A histidine of the triad that gives the HIT hydrolases their name lay at the binding site of this family member from Bacillales, with a patch of leucines and several acidic loop residues nearby. All structures and binding effects described here were predicted by computation, and none was measured.

The target sequence was: MEQQCLGCSLAQSKLPVHKIYENDYISCFLDHDPYNEGHVLILPKAHIVEFDTMDEDTTKAVMDATKLISRAVKLAYQPDGITVCQNGGTFNELTHYHMHVVPRYEGDDFADFYNDVPLENDELKQKLPETAKVLSKVVEDITYNIR

The starting design, a helical minibinder of 76 residues, was: QDSDRRDELLELLRILLNQLEKNRKKRGRSKLSKAEIDRLIAIAKSAEDEEDSDDELEEKIRRVYEEADFWRMFRR

In silico complex, binder last:
Amino acid sequence: MEQQCLGCSLAQSKLPVHKIYENDYISCFLDHDPYNEGHVLILPKAHIVEFDTMDEDTTKAVMDATKLISRAVKLAYQPDGITVCQNGGTFNELTHYHMHVVPRYEGDDFADFYNDVPLENDELKQKLPETAKVLSKVVEDITYNIR
Amino acid sequence: QDSDRRDELLELLRILLNQLEKNRKKRGRSKLSKAEIDRLIAIAKSAEDEEDSDDELEEKIRRVYEEADFWRMFRR
Repeated sequence: MEQQCLGCSLAQSKLPVHKIYENDYISCFLDHDPYNEGHVLILPKAHIVEFDTMDEDTTKAVMDATKLISRAVKLAYQPDGITVCQNGGTFNELTHYHMHVVPRYEGDDFADFYNDVPLENDELKQKLPETAKVLSKVVEDITYNIR
Repeated sequence: QDSDRRDELLELLRILLNQLEKNRKKRGRSKLSKAEIDRLIAIAKSAEDEEDSDDELEEKIRRVYEEADFWRMFRR
């Protein structure tokens, strides 16, 4: 019996998100409380909680999407670096597995990423529809050139 | 394998309700008061007792999803 959760519903487009890219295995959409512009989440569409339980095909799809999104973010925003990270166990509050791709700049205090309070950057939140359009276009351009 | 649209909407509300119940137990992490969480729970549960149209169910889903601040859970 397949278990359905909030993360499943988001990844399967049953609830609204600012989507960047998807395929049969994964969905990529913007974090609604972004650390910086272009902060993306990558979720498997299957109900997967812990990274080490993930099947090989889904694992490849997650890692391929992480590389694709990292490149798209670099092209769109020229950050000083990219953090990719995931949390497990009690530190994954959504429970549903998700990978973060986070653009970073020198001078940023990354400790704020781990605060228990919302970042609430109103400018970045207001821009989410535009950010999604920009990154979707960059991803389309990258995937077209690989053909 | 087509699903009735109403059945899909009710399932989404059930999923949101389950998450609200979890969030009520974790009160120290939410900006929402216990009373506000209880009000959202009441909205989600009302779909079982009312004969809402599909549009009314969609509005309940939208309201619960937007007001519950589920997005803050993704950072971890």

The binder's tail, Phe70 to Arg76, lay against the target, its backbone hydrogen-bonded to target His98 and His100. Each step mutated the template, meaning the best design so far, and was compared with it. Mutated residues always belong to the binder.

The first step, Leu12→Met, replaced a leucine in the first helix that rested on target Lys14 and Leu15. Predicted affinity decreased. Methionine gave up both contacts and only grazed target Ser9, suggesting that its flexible chain sat less snugly than the branched leucine.

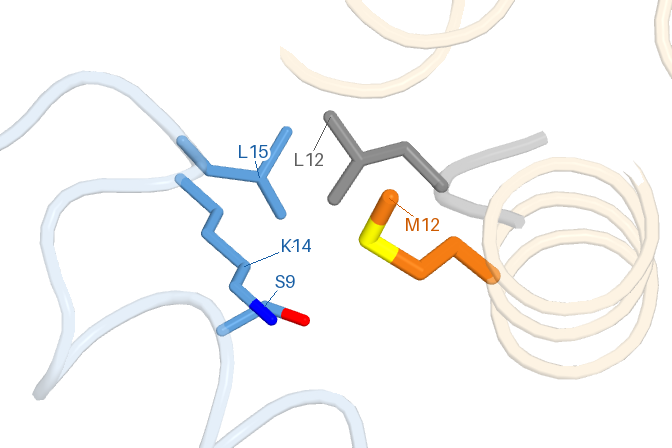
Leu12→Met with target Ser9, Lys14 and Leu15; in close-ups the old side chain is gray, the new one orange and the target's residues blue. In every panel, a dashed line is a polar contact in that particular model; the discussion ignores those that don't recur across predictions.

The second step was Leu12→Thr + Leu16→Arg + Gln19→Val + Phe74→Leu. Besides Leu12, it altered two residues that brushed target Leu6, and Phe74, which lay against target Leu10, Leu41 and Leu94. The variant was predicted to bind far worse. It had no reliable placement on the target, so the cause could not be traced to one mutation.

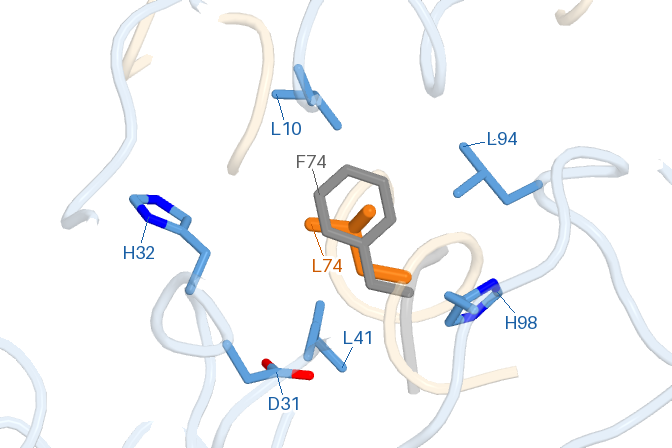
Phe74→Leu with target Leu10, Leu41, Leu94 and His98.

Leu12→Arg again replaced the leucine on target Lys14 and Leu15. Predicted affinity was essentially unchanged, and the template stayed. Arginine left Leu15 but lay along Lys14 and hydrogen-bonded to its backbone, which may have offset the lost packing.

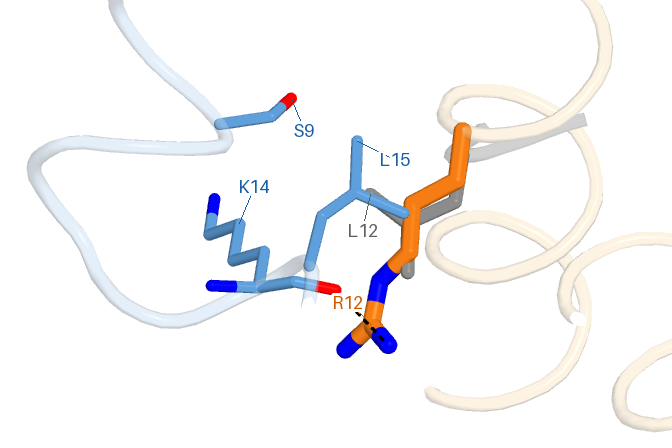
Leu12→Arg with target Ser9, Lys14 and Leu15.

In Glu11→Arg + Lys31→Tyr + Phe70→Met + Phe74→Asp, the original residues had respectively skimmed target Gln4, formed a salt bridge with target Glu120, covered target Leu6 and occupied the leucine patch. Predicted affinity was lower. The binder shifted, Met70 found no lasting partner, and Asp74 sat near the like charge of target Glu93. Binder Arg75 also lost three hydrogen bonds to the target backbone. New salt bridges elsewhere apparently could not compensate.

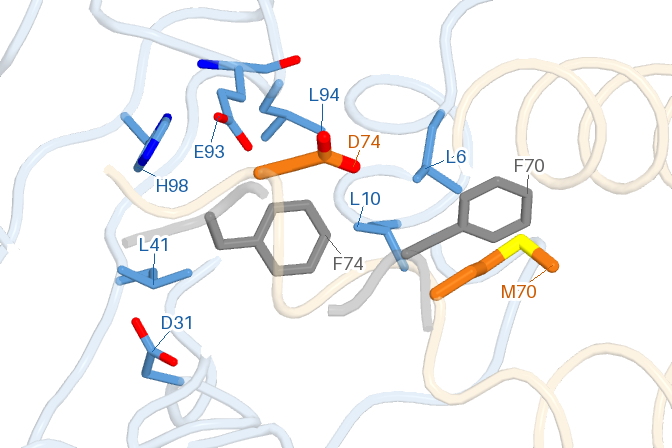
Phe74→Asp and Phe70→Met with target Leu6, Leu10, Leu41, Glu93 and Leu94.

Arg76→Lys changed the terminal residue, which paired with target Asp116 and hydrogen-bonded to the backbone of target Tyr114 and Asn115. Predicted affinity held about level, and the mutation was not kept. Lysine retained the salt bridge without those two bonds, so the charge probably mattered more than arginine's extra donors.

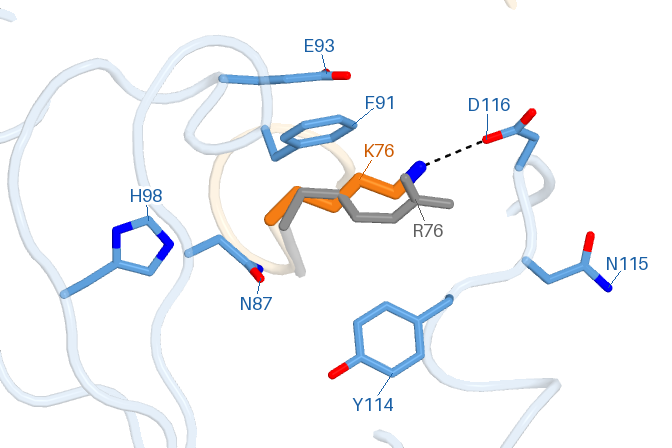
Arg76→Lys with target Glu93, Tyr114, Asn115 and Asp116.

With Leu12→Phe, an aromatic ring took the place of the leucine beside target Lys14 and Leu15. This design was predicted to bind worse. The ring met target Ser9 and Lys14 but missed Leu15, while binder Phe70 came off target Leu6. Like methionine, it seemed to surrender leucine's fit without arginine's compensating hydrogen bond.

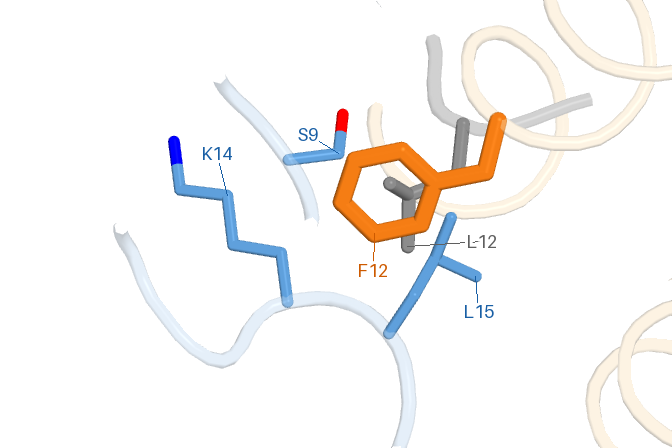
Leu12→Phe with target Ser9, Lys14 and Leu15.

Next came Tyr65→Gly + Arg72→Tyr. Tyr65, in the third helix, had covered target Leu10, Leu15 and Pro16 and hydrogen-bonded to the Pro16 backbone, while Arg72 leaned on target Pro118. Predicted affinity decreased sharply. Tyr72 still reached Pro118, but glycine held no contact, and binder Arg75 lost two hydrogen bonds. Removing the ring at 65 was the likelier cause, although it was not tested alone.

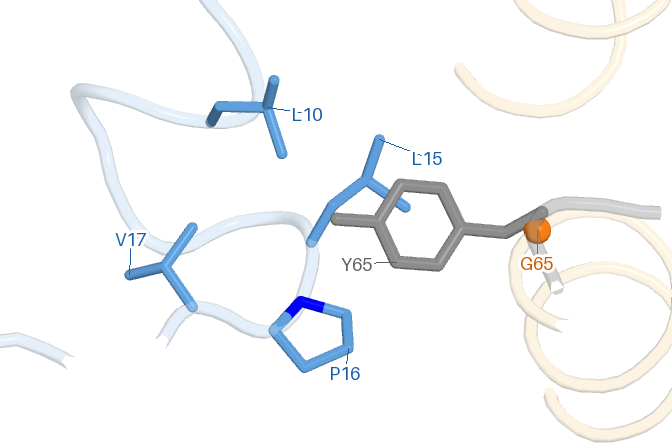
Tyr65→Gly with target Leu10, Leu15, Pro16 and Val17.

Leu12→Met + Tyr65→Arg + Arg72→Ser + Arg76→Met altered residues touching target Lys14, Pro16, Pro118 and Asp116, respectively. Predicted affinity was much lower. No dependable bound structure emerged, perhaps because hydrophobic packing and a salt bridge were disturbed together.

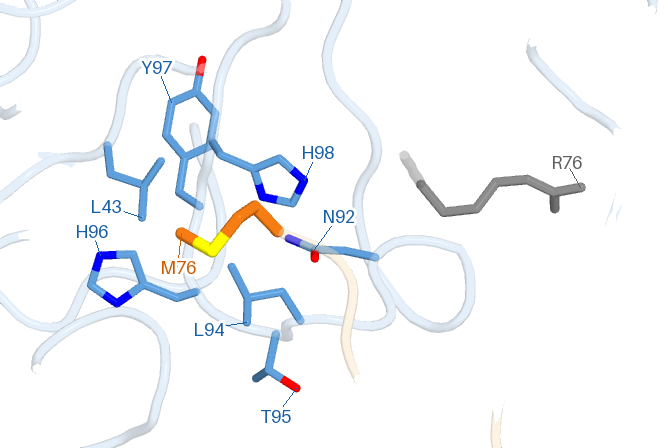
Arg76→Met, with the variant laid onto the earlier design's pose, near target Asn92, Leu94 and His98.

Ile15→Val + Arg72→Val shortened the isoleucine lying on target Gln4, Cys5 and Leu6 and the arginine on target Pro118. Predicted affinity increased, and this variant became the template. Val15 kept all three partners, whereas Val72 made only glancing contact. Binder Arg29 and Lys31 now packed against target Asp116 and Glu120, so the smaller side chains may have let the binder's loop settle closer. Neither mutation could be credited separately.

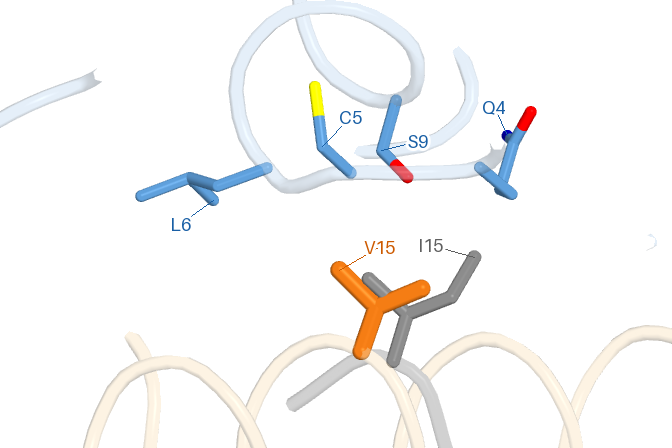
Ile15→Val with target Gln4, Cys5, Leu6 and Ser9.

Ile61→Val + Tyr65→Leu involved an isoleucine at the fringe of target Leu15 and the tyrosine spanning target Leu10, Leu15 and Pro16. The pair was predicted to bind much worse. Val61 behaved like its predecessor, but Leu65 lost Leu10 and the hydrogen bond to Pro16. Hydrophobicity alone appeared insufficient without tyrosine's reach and hydroxyl.

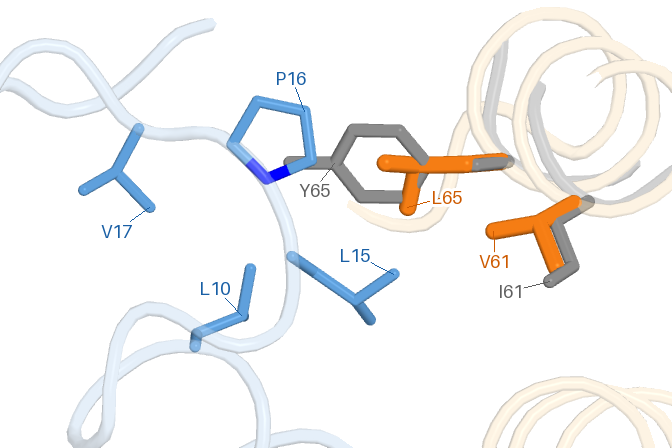
Tyr65→Leu and Ile61→Val with target Leu10, Leu15, Pro16 and Val17.

The following step, Val15→Ser + Lys22→Pro + Phe70→Asn + Phe74→Tyr, changed both residues packed on target Leu6, a lysine just reaching target Thr95, and the ring in the leucine patch. There was a large decrease in predicted affinity. The binder's position became uncertain, plausibly because polar groups entered nonpolar contacts while proline strained the first helix.

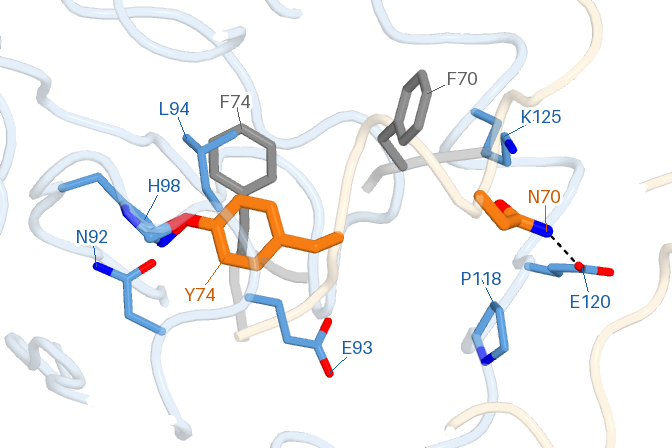
Phe74→Tyr and Phe70→Asn with target Glu93, Leu94, His98 and Pro118.

Met73→Leu replaced a methionine that, in this template, rested only on target Glu93. Predicted affinity was higher, and the mutation was carried forward. Leucine packed on both Glu93 and target Leu94, and its backbone hydrogen-bonded to that of Leu94. The branched side chain probably seated the tail more closely against this loop.

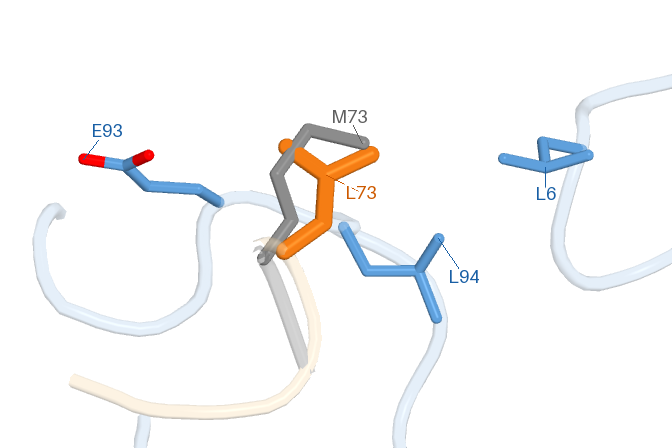
Met73→Leu with target Leu6, Glu93 and Leu94.

Asp7→Ala + Glu59→Ala + Arg62→Met + Val64→Ile changed four helical residues, none in sustained contact with the target. The result was predicted to bind better and became the template. Only Met62 gained a partner, target Pro16, extending the nonpolar contact beside binder Tyr65. That may explain the gain, though the other mutations could have helped by stabilizing the helices.

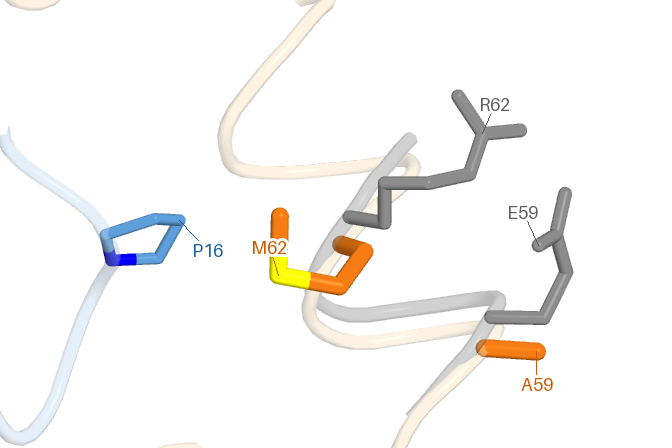
Arg62→Met and Glu59→Ala with target Pro16.

Lys45→Gln + Phe74→Leu paired a lysine outside the interface with the ring that by now touched target Leu10, Leu41, Leu43, Leu94 and His98. Predicted affinity decreased. Gln45 remained uninvolved, while Leu74 no longer packed on Leu43 or His98. The smaller side chain most likely left the pocket partly empty.

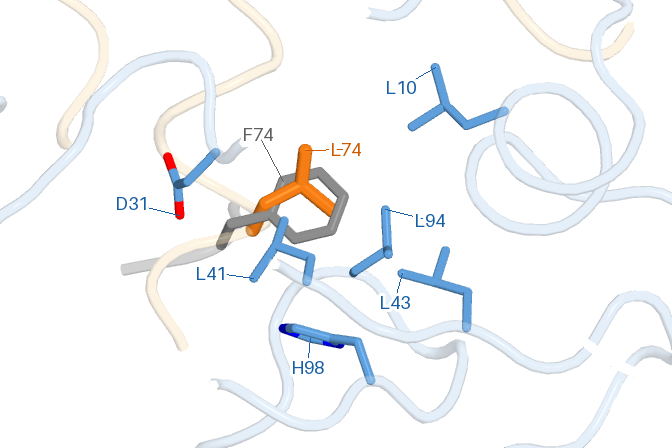
Phe74→Leu with target Leu10, Leu41, Leu43, Leu94 and His98.

Phe70→Val exchanged the ring on target Leu6 for a small branched group. The variant's predicted affinity was lower. Valine still touched Leu6, and binder Lys31 stopped packing on target Glu120. The contacts explained little, though valine offers less surface and suits a helix less well.

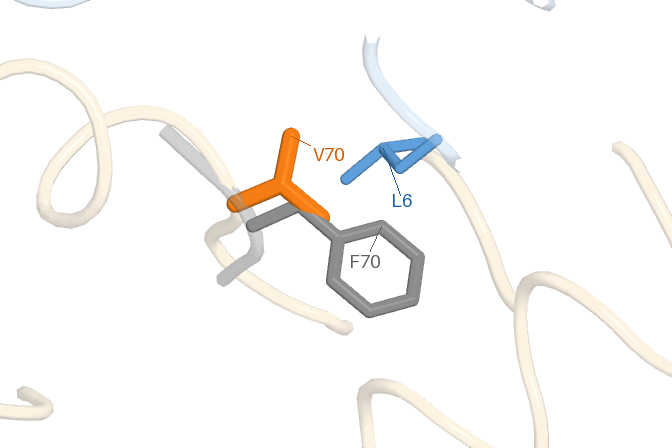
Phe70→Val with target Leu6.

Glu11→Pro + Phe74→Tyr altered a glutamate lying on target Gln4 and the ring in the leucine pocket. This combination was predicted to bind far worse. Pro11 lost its contact, and Tyr74 kept only Leu94 of the four target leucines. The hydroxyl may have been unwelcome in the pocket, but proline could also have distorted the first helix.

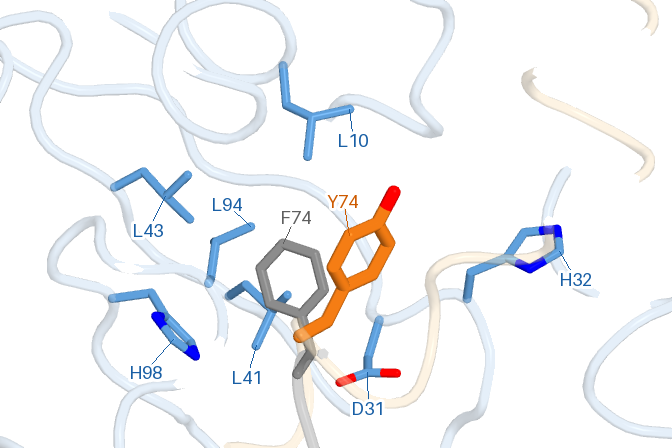
Phe74→Tyr with target Leu10, Leu41, Leu43, Leu94 and His98.

In Glu8→Tyr + Tyr65→Leu + Phe70→Met + Leu73→Val, the old residues had grazed target Lys14 and packed on target Pro16, Leu6 and Leu94, respectively. Predicted affinity decreased steeply. No trustworthy complex was obtained, possibly because three hydrophobic contacts changed at once.

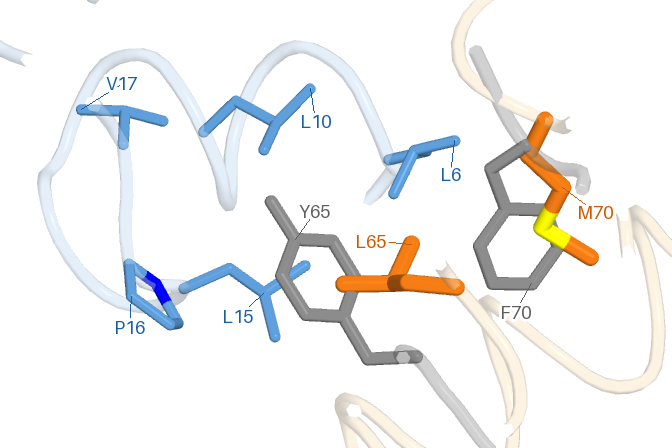
Tyr65→Leu and Phe70→Met with target Leu6, Leu10, Leu15 and Pro16.

The best design overall carried Asp7→Ala + Ile15→Val + Glu59→Ala + Arg62→Met + Val64→Ile + Arg72→Val + Met73→Leu. It was predicted to bind far better than the starting design, with a confidently modelled interface.

Its sequence was: QDSDRRAELLELLRVLLNQLEKNRKKRGRSKLSKAEIDRLIAIAKSAEDEEDSDDELEAKIMRIYEEADFWVLFRR

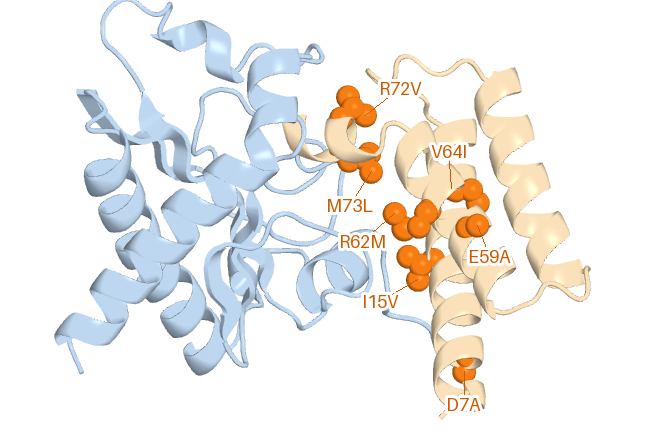
The whole final complex, with the target pale blue, the binder pale orange and the side chains that differ from the start as orange spheres.

The predictions favored a binder built around three aromatic residues: Phe74 among target Leu10, Leu41, Leu43 and Leu94, Tyr65 on target Leu15 and Pro16 with its hydrogen bond, and Phe70 on target Leu6. Every variant replacing one of them had lower predicted affinity, although only Phe70 was changed alone. Around them, the preferred side chains were aliphatic: leucine at 73, leucine at 12 (where arginine was tolerated) and, on the evidence of combined mutations, valine at 15 and 72 and methionine at 62.

At the polar rim, binder Arg29, Lys31 and either arginine or lysine at 76 complemented target Glu93, Asp116 and Glu120, while Arg75, never mutated, gripped the target backbone. The predictions argued against methionine or phenylalanine at 12 and against shrinking the three rings. Less certainly, they also disfavored polar groups in the leucine pocket and proline in the first helix.